# Designing a minibinder for an ABM domain protein

A methionine sits in a surface loop of our target, an ABM domain-containing protein from Oceanospirillaceae, and offers a binder a flexible, oily side chain to lean on.

The target sequence: MIRVLIERNIMDGLEDIYEESVRNILQSAIQAPGFLAGESMKDASNPLRRLTLSKWRSIQDWNNWNNSNQRTELMYKIDPMLSEPEKITILEHA

The starting minibinder, 82 residues long: HLLEFTEEKVRELVERLREALDVEAKGSMSSRGVAVTLESPEGKRLAVVLSREGVVFFFSKDPDFVEEVEDDVLRIVREVFG

Predicted complex (target, then binder):
Amino acid sequence: MIRVLIERNIMDGLEDIYEESVRNILQSAIQAPGFLAGESMKDASNPLRRLTLSKWRSIQDWNNWNNSNQRTELMYKIDPMLSEPEKITILEHA
Amino acid sequence: HLLEFTEEKVRELVERLREALDVEAKGSMSSRGVAVTLESPEGKRLAVVLSREGVVFFFSKDPDFVEEVEDDVLRIVREVFG
Repeated sequence: MIRVLIERNIMDGLEDIYEESVRNILQSAIQAPGFLAGESMKDASNPLRRLTLSKWRSIQDWNNWNNSNQRTELMYKIDPMLSEPEKITILEHA
Repeated sequence: HLLEFTEEKVRELVERLREALDVEAKGSMSSRGVAVTLESPEGKRLAVVLSREGVVFFFSKDPDFVEEVEDDVLRIVREVFG
């Protein structure tokens, strides 16, 4: 079991559109093999900084989703909203 | 070829969109893209995002509003950013 932290910084004014797009990508991820849980959050001190935290059965299941056509197509719409590339951190129990 | 984004060009884009479309408009910029939010007098909303590769994205819950403004937005974006 692994956790994946995704950090994103969005351009000002796109908050509502980003939130809709993240809901769509999480709804798609629920159907992916190995998806266990996911949530979307924003930094309380900087509302343009957004995070998702997801749990996956294995890193292979995450990699299959991350490289999937479904995620790629959804990210095509999200990537332009970002002021810098998203940062993905894969986390395991120590 | 990647587009060059400047505050002057974003300001020009916003002003031309306001004039051409009778909308409120607000722009923002990063090294990776330009975003403009539009709001009609009726409260319809639309976001336009321009990537450095020159791809224009339209985001709205109101597809008729997108259809109404799409051609003018694309024309003005190309005239401002070339």

That methionine is target M11, and binder S30 and A35 rest against it. Nearby, binder R32 lies along the target's L82 to P85 loop, binder V49 and F57 meet target P80, and binder F59 touches target I17 and M81. Mutations below are always in the binder. All structures and outcomes here are computed, so read them as plausible predictions that no experiment has checked.

1. The binder with G33V is a stronger predicted hit than the starting design. Glycine in strand 2 only grazes target M11, whereas valine packs against it, probably covering more of its hydrophobic surface. Binder S30 also gains a hydrogen bond to the backbone of target S83, while binder R32 loses one to target E84. G33V is kept.

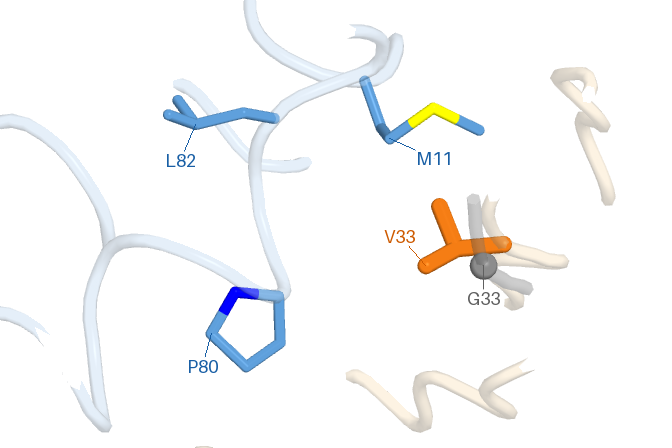
G33V beside target M11, P80 and L82, with the old side chain in gray, the new one in orange and target residues in blue. Here and below, any dashes link polar atoms that lie close in one sampled model; some don't hold up in repeat predictions, and the text doesn't count them.

2. S30T+R32F, when placed in the best design so far, shifts predicted binding sharply for the worse. The serine was hydrogen-bonded to the backbone of target S83, and the arginine to those of target D79 and L82, with a salt bridge to D79 as well. The mutant cannot be placed reliably. Phenylalanine lacks arginine's polar groups, but either loop mutation could be responsible.

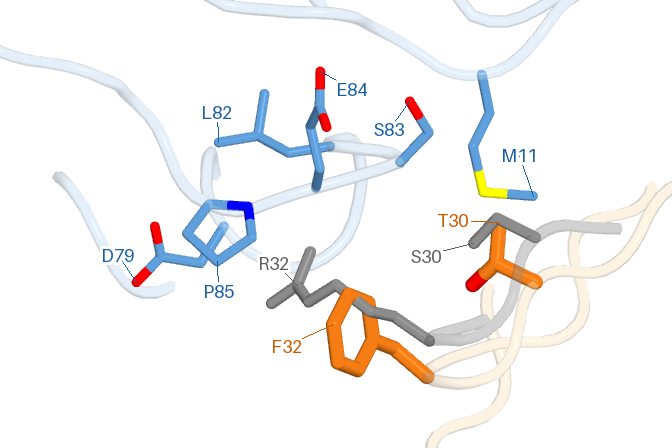
S30T+R32F with target M11, D79 and L82 to P85.

3. Swapped into the best design so far, M29I+V49S boosts predicted binding. In strand 3, serine keeps valine's contact with target P80 and adds a hydrogen bond to its backbone, while position 29 only brushes target M11 before and after. Binder S28 also bonds to the backbone of target D12, and binder A35 meets target L14. The new hydroxyl is a plausible cause, though not an isolated one. Both mutations are kept.

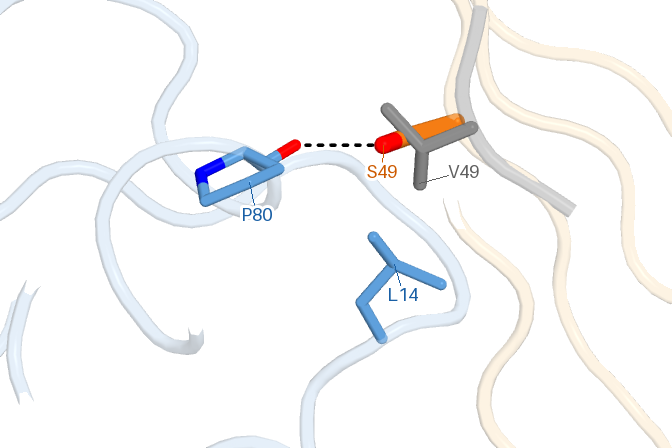
V49S next to target L14 and P80.

4. Per the model, I29M+V33G probably impairs recognition of the target severely. Both positions return to their starting residues, and no trustworthy complex emerges. Binder I29 hardly reached target M11, but V33 packed against it, so together with the first mutant this points to the missing valine.

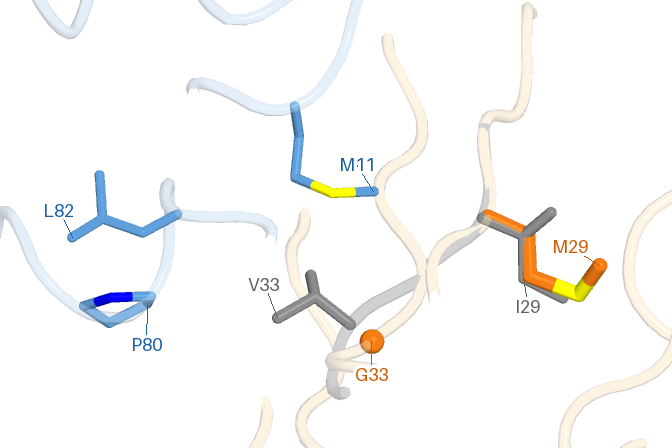
I29M+V33G laid onto the earlier design's pose, near target M11, P80 and L82.

5. Think of R32Q as a downgrade to predicted binding. Glutamine still touches target S83, but gives up the salt bridge to target D79, the backbone hydrogen bonds and the contact with target E84. It is shorter than arginine and uncharged, suggesting that polarity alone is not enough here.

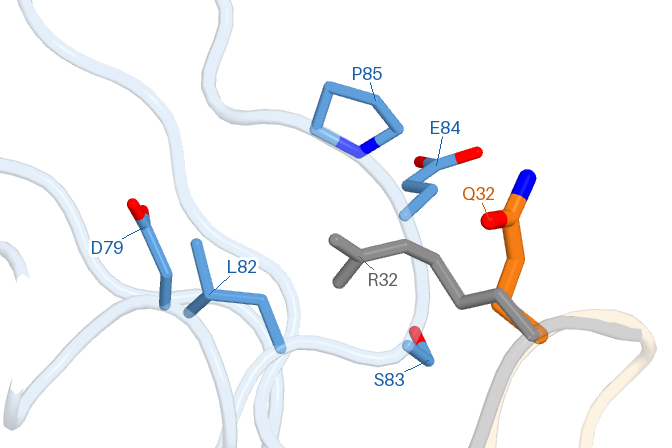
R32Q with target D79 and L82 to P85.

6. If the binder takes on R32L+A35V, its engagement with the target will likely be impaired. Leucine lies along target S83 to P85 but cannot make arginine's polar bonds. Valine in strand 2 touches target M11 and L14 just as alanine did, and binder S28 loses its hydrogen bond to target D12. The cost cannot be divided between the mutations.

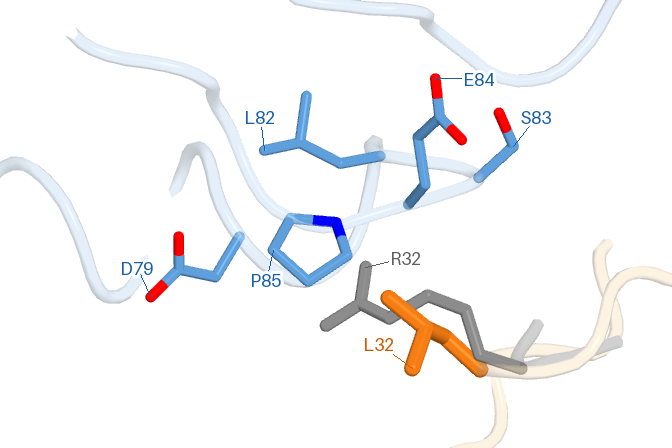
R32L beside target D79 and L82 to P85.

7. The binder with S30W is a far weaker predicted hit than the best design so far. Serine fits against target M11 and S83 while bonding to the S83 backbone. With tryptophan, the model finds no convincing way to dock, probably because the large ring will not fit where a small hydroxyl did.

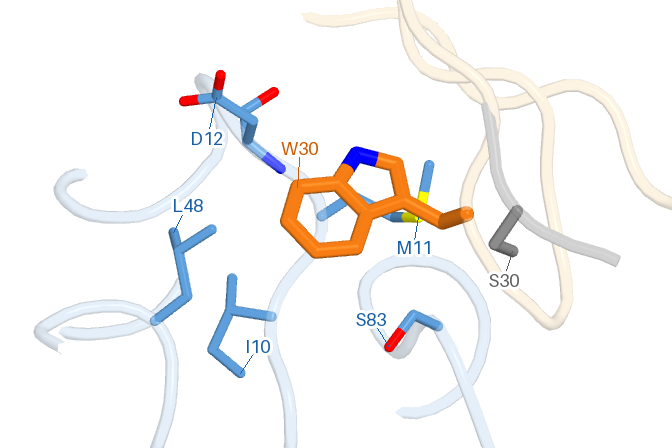
S30W laid onto the earlier design's pose, near target M11, D12 and S83.

8. K9R+F57H+K61L, when placed in the best design so far, leaves predicted binding about where it was. Histidine in strand 4 retains phenylalanine's contact with target P80 but not with Y76, and binder S49 stops packing against P80. Position 61 skims target E20 either way, and position 9, in helix 1, has no steady contact. The set is not kept.

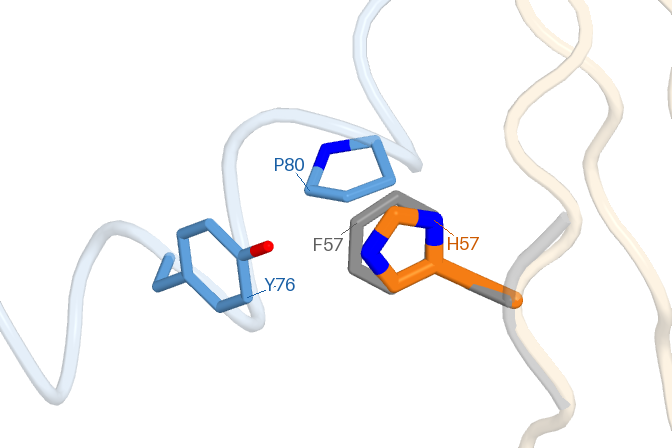
F57H with target Y76 and P80.

9. Swapped into the best design so far, R32Y impairs predicted binding. Tyrosine rests on target E84 and P85, without arginine's bonds to target D79 and L82. Its ring offers surface, but its hydroxyl apparently cannot stand in for a charged group rich in hydrogen bond donors.

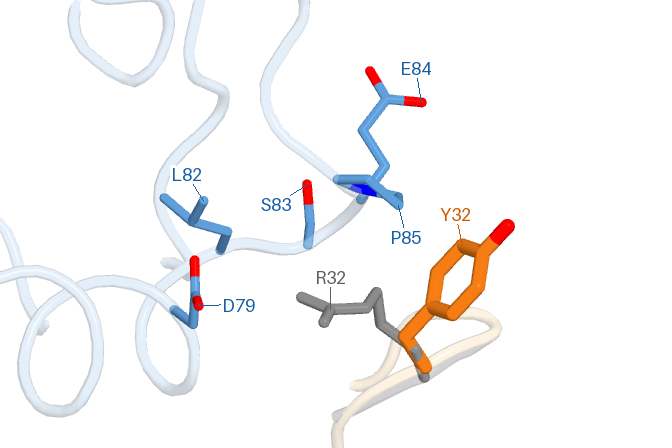
R32Y near target D79 and L82 to P85.

10. Per the model, A25P+I29E probably weakens recognition of the target. Neither strand 1 position changes its contacts: 25 has no steady partner, and 29 still grazes target M11. Between them, however, binder S28 loses its hydrogen bond to target D12. Proline may distort the strand, or glutamate may support it less well than isoleucine.

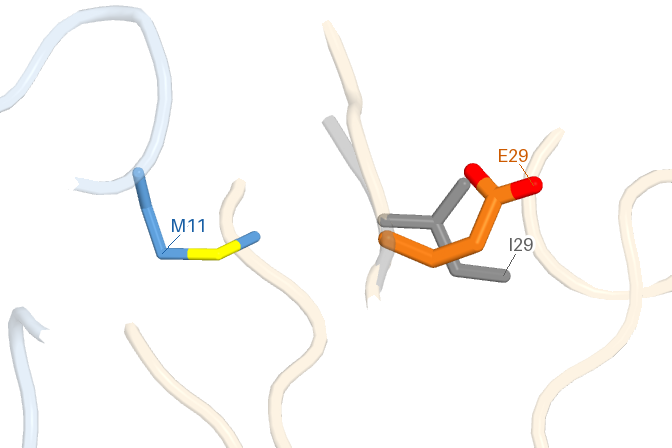
I29E next to target M11.

11. Think of V33P+V48F+S49V as a major downgrade to predicted binding. The mutant has no dependable docked position. It gives up the valine that covered target M11 and the hydroxyl that bonded to target P80, and proline may also disrupt strand 2. Binder V48 had no steady target contact, so the part played by V48F is unclear.

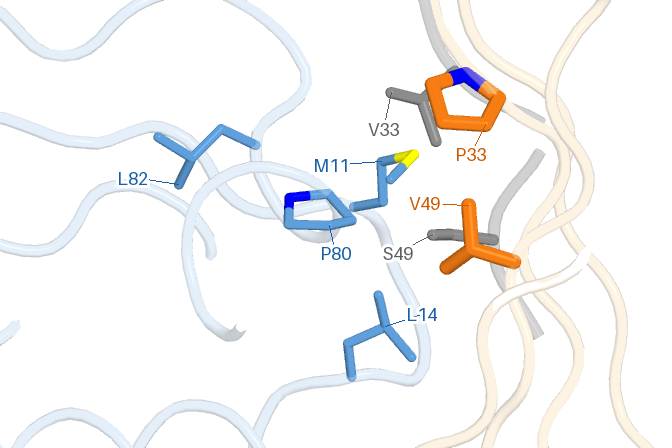
V33P+S49V with target M11, L14, P80 and L82.

12. If the binder takes on S28I+S49G+F57Y, its engagement with the target will likely be badly impaired. The serines were bonded to the backbones of target D12 and P80, and neither replacement has a hydroxyl. Tyrosine adds one to the ring that sat against target Y76 and P80. With no reliable complex to inspect, the loss of the serines is only a likely explanation.

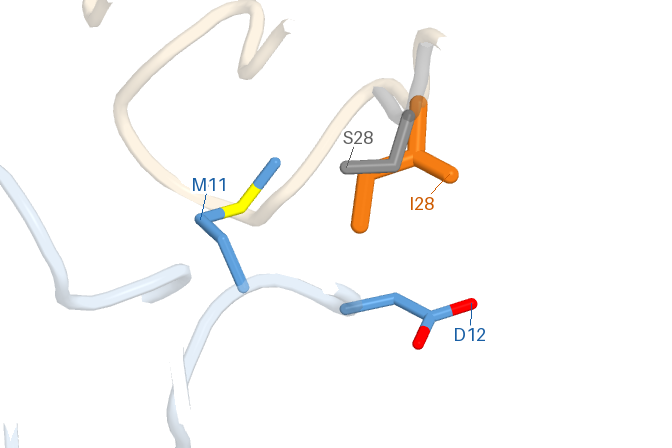
S28I laid onto the earlier design's pose, beside target M11 and D12.

13. The binder with A47N is a weaker predicted hit than the best design so far. Alanine in strand 3 scarcely reaches target L14 and I17. Asparagine presses against L14, while binder T37 loses touch with target G13. Setting a polar amide against a leucine may cost more in shed water than the contact repays.

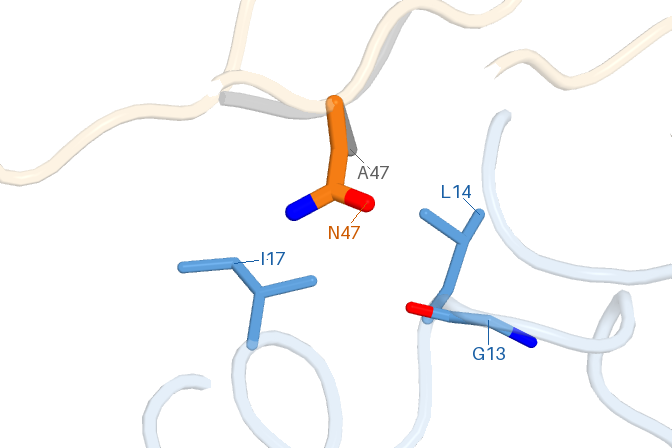
A47N with target G13, L14 and I17.

14. R32V+A35S, when placed in the best design so far, shifts predicted binding very unfavorably. Valine cannot reproduce arginine's bonds to target D79 and L82, and serine puts a polar group where alanine met the hydrophobic target residues M11 and L14. Both could hurt, but the modelled complex is too uncertain to show how.

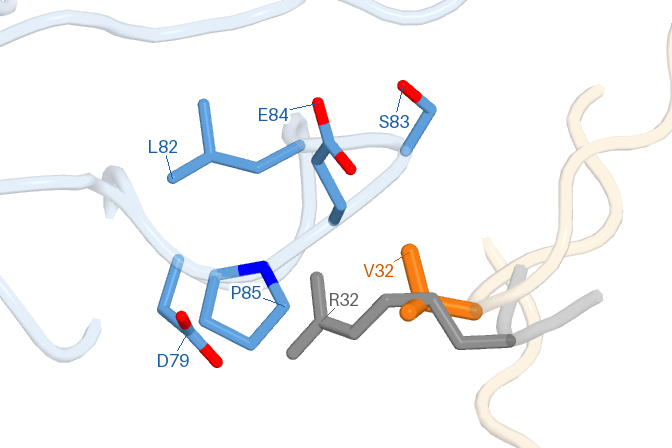
R32V laid onto the earlier design's pose, near target D79 and L82 to P85.

15. Swapped into the best design so far, F57H+G82Q boosts predicted binding. Histidine again holds on to target P80 and lets go of Y76, while the binder's last residue has no steady contact in either form. The contacts do not explain the gain, and F57H was also part of the neutral eighth mutant. Both mutations are kept.

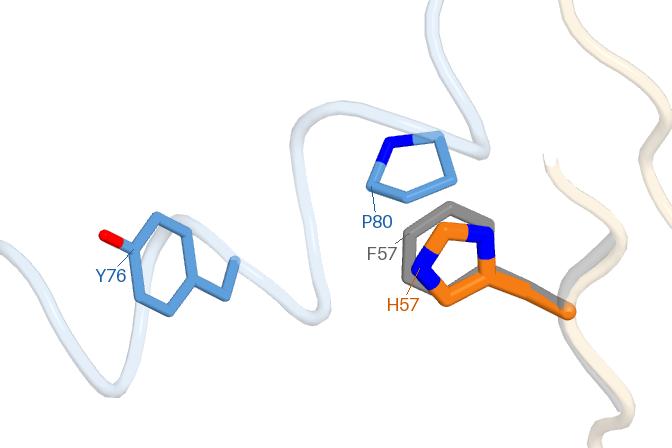
F57H beside target Y76 and P80.

16. Per the model, R32F probably impairs recognition of the target severely. Phenylalanine keeps arginine's packing against target S83 and E84 and adds P85, but the salt bridge and backbone hydrogen bonds vanish. Extra surface seems a poor trade for them, and this mutation alone could have accounted for the second mutant's result.

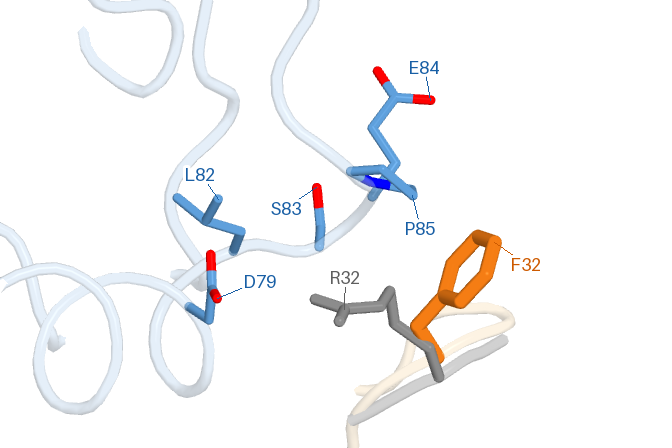
R32F with target D79 and L82 to P85.

17. Think of V33Y+A35L+S49V as a steep downgrade to predicted binding. Tyrosine keeps target M11, reaches P80 and hydrogen-bonds to D79. Leucine keeps alanine's partners, and valine touches M11 but forfeits serine's bond to the P80 backbone. Although binder R32 and F59 gain contacts, binder S28 and S30 lose their hydrogen bonds, and S30 leaves M11. The added bulk may be levering these serines away.

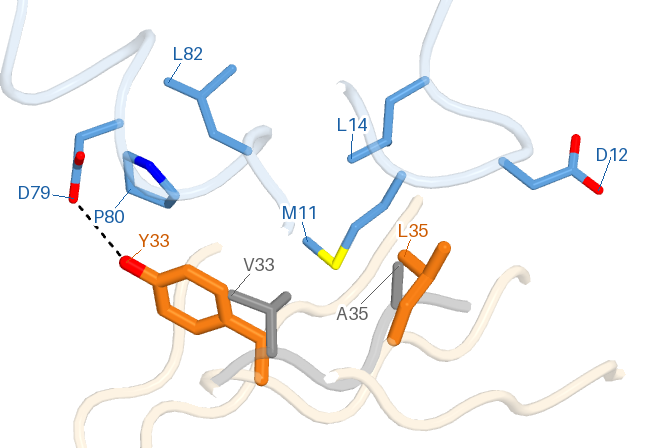
V33Y+A35L among target M11, D12, L14, D79, P80 and L82.

18. If the binder takes on P41R+L46G+V48F, its engagement with the target will likely be enhanced. Position 41 is in a loop and the others are in strand 3, and none steadily touches the target before or after. Binder F59, however, gains hydrophobic contacts with target L14 and P80, suggesting an indirect adjustment of the binding face. All three are kept.

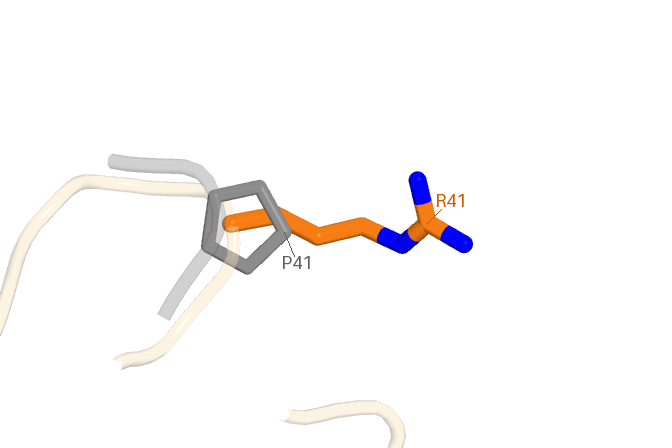
P41R, with no target residue close enough to draw.

19. The binder with E39R+K61L+E70R is a stronger predicted hit than the best design so far. At loop position 61, lysine only skimmed target E20, whereas leucine settles against the hydrophobic target I17. The arginines, in strand 2 and helix 2, make no steady contact, though their charge may suit this acidic site. K61L did not reach I17 in the eighth mutant, so its contribution may depend on context. All three are kept.

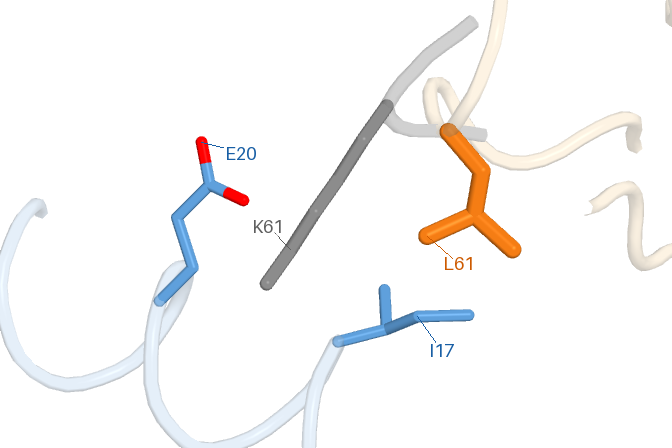
K61L near target I17 and E20.

That last mutant is the best design overall, with a confidently modelled interface and far better predicted binding than the start. It carries M29I+G33V+E39R+P41R+L46G+V48F+V49S+F57H+K61L+E70R+G82Q.

Its sequence: HLLEFTEEKVRELVERLREALDVEAKGSISSRVVAVTLRSREGKRGAFSLSREGVVHFFSLDPDFVEEVRDDVLRIVREVFQ

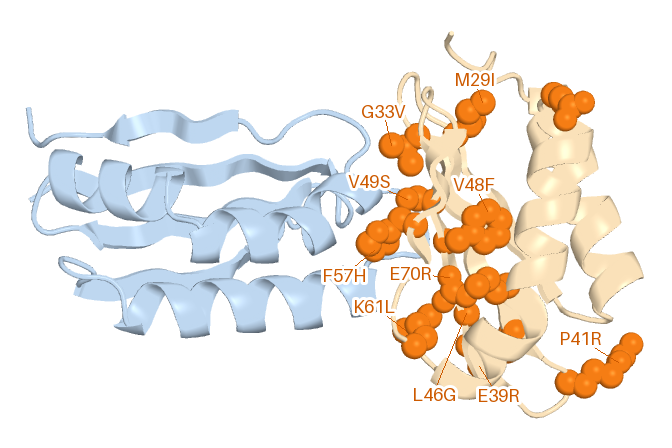
The whole final complex, with the target in pale blue, the binder in pale orange and side chains that differ from the start as orange spheres.

So what does this target want? The predictions most clearly favor arginine at binder position 32, pairing with target D79 and bonding to the backbones of D79 and L82. They also favor serines at binder positions 28, 30 and 49, which hydrogen-bond to the backbones of target D12, S83 and P80. In the final model, binder R45 adds a salt bridge to target D16.

Between these polar anchors, the favored packing is compact and hydrophobic: binder V33 and A35 over target M11, with A35 also on L14 and binder T37 on target G13. Larger side chains fit farther along, where binder H57 meets target P80, binder F59 spans target L14, I17, P80 and M81, and binder L61 covers I17.

The predictions argue against an uncharged residue at binder position 32, a bulky one at 30 and a polar amide at 47. Combinations that strip the serines, put proline in a strand or crowd positions 33 and 35 also fare poorly, even in the cases where they add new contacts.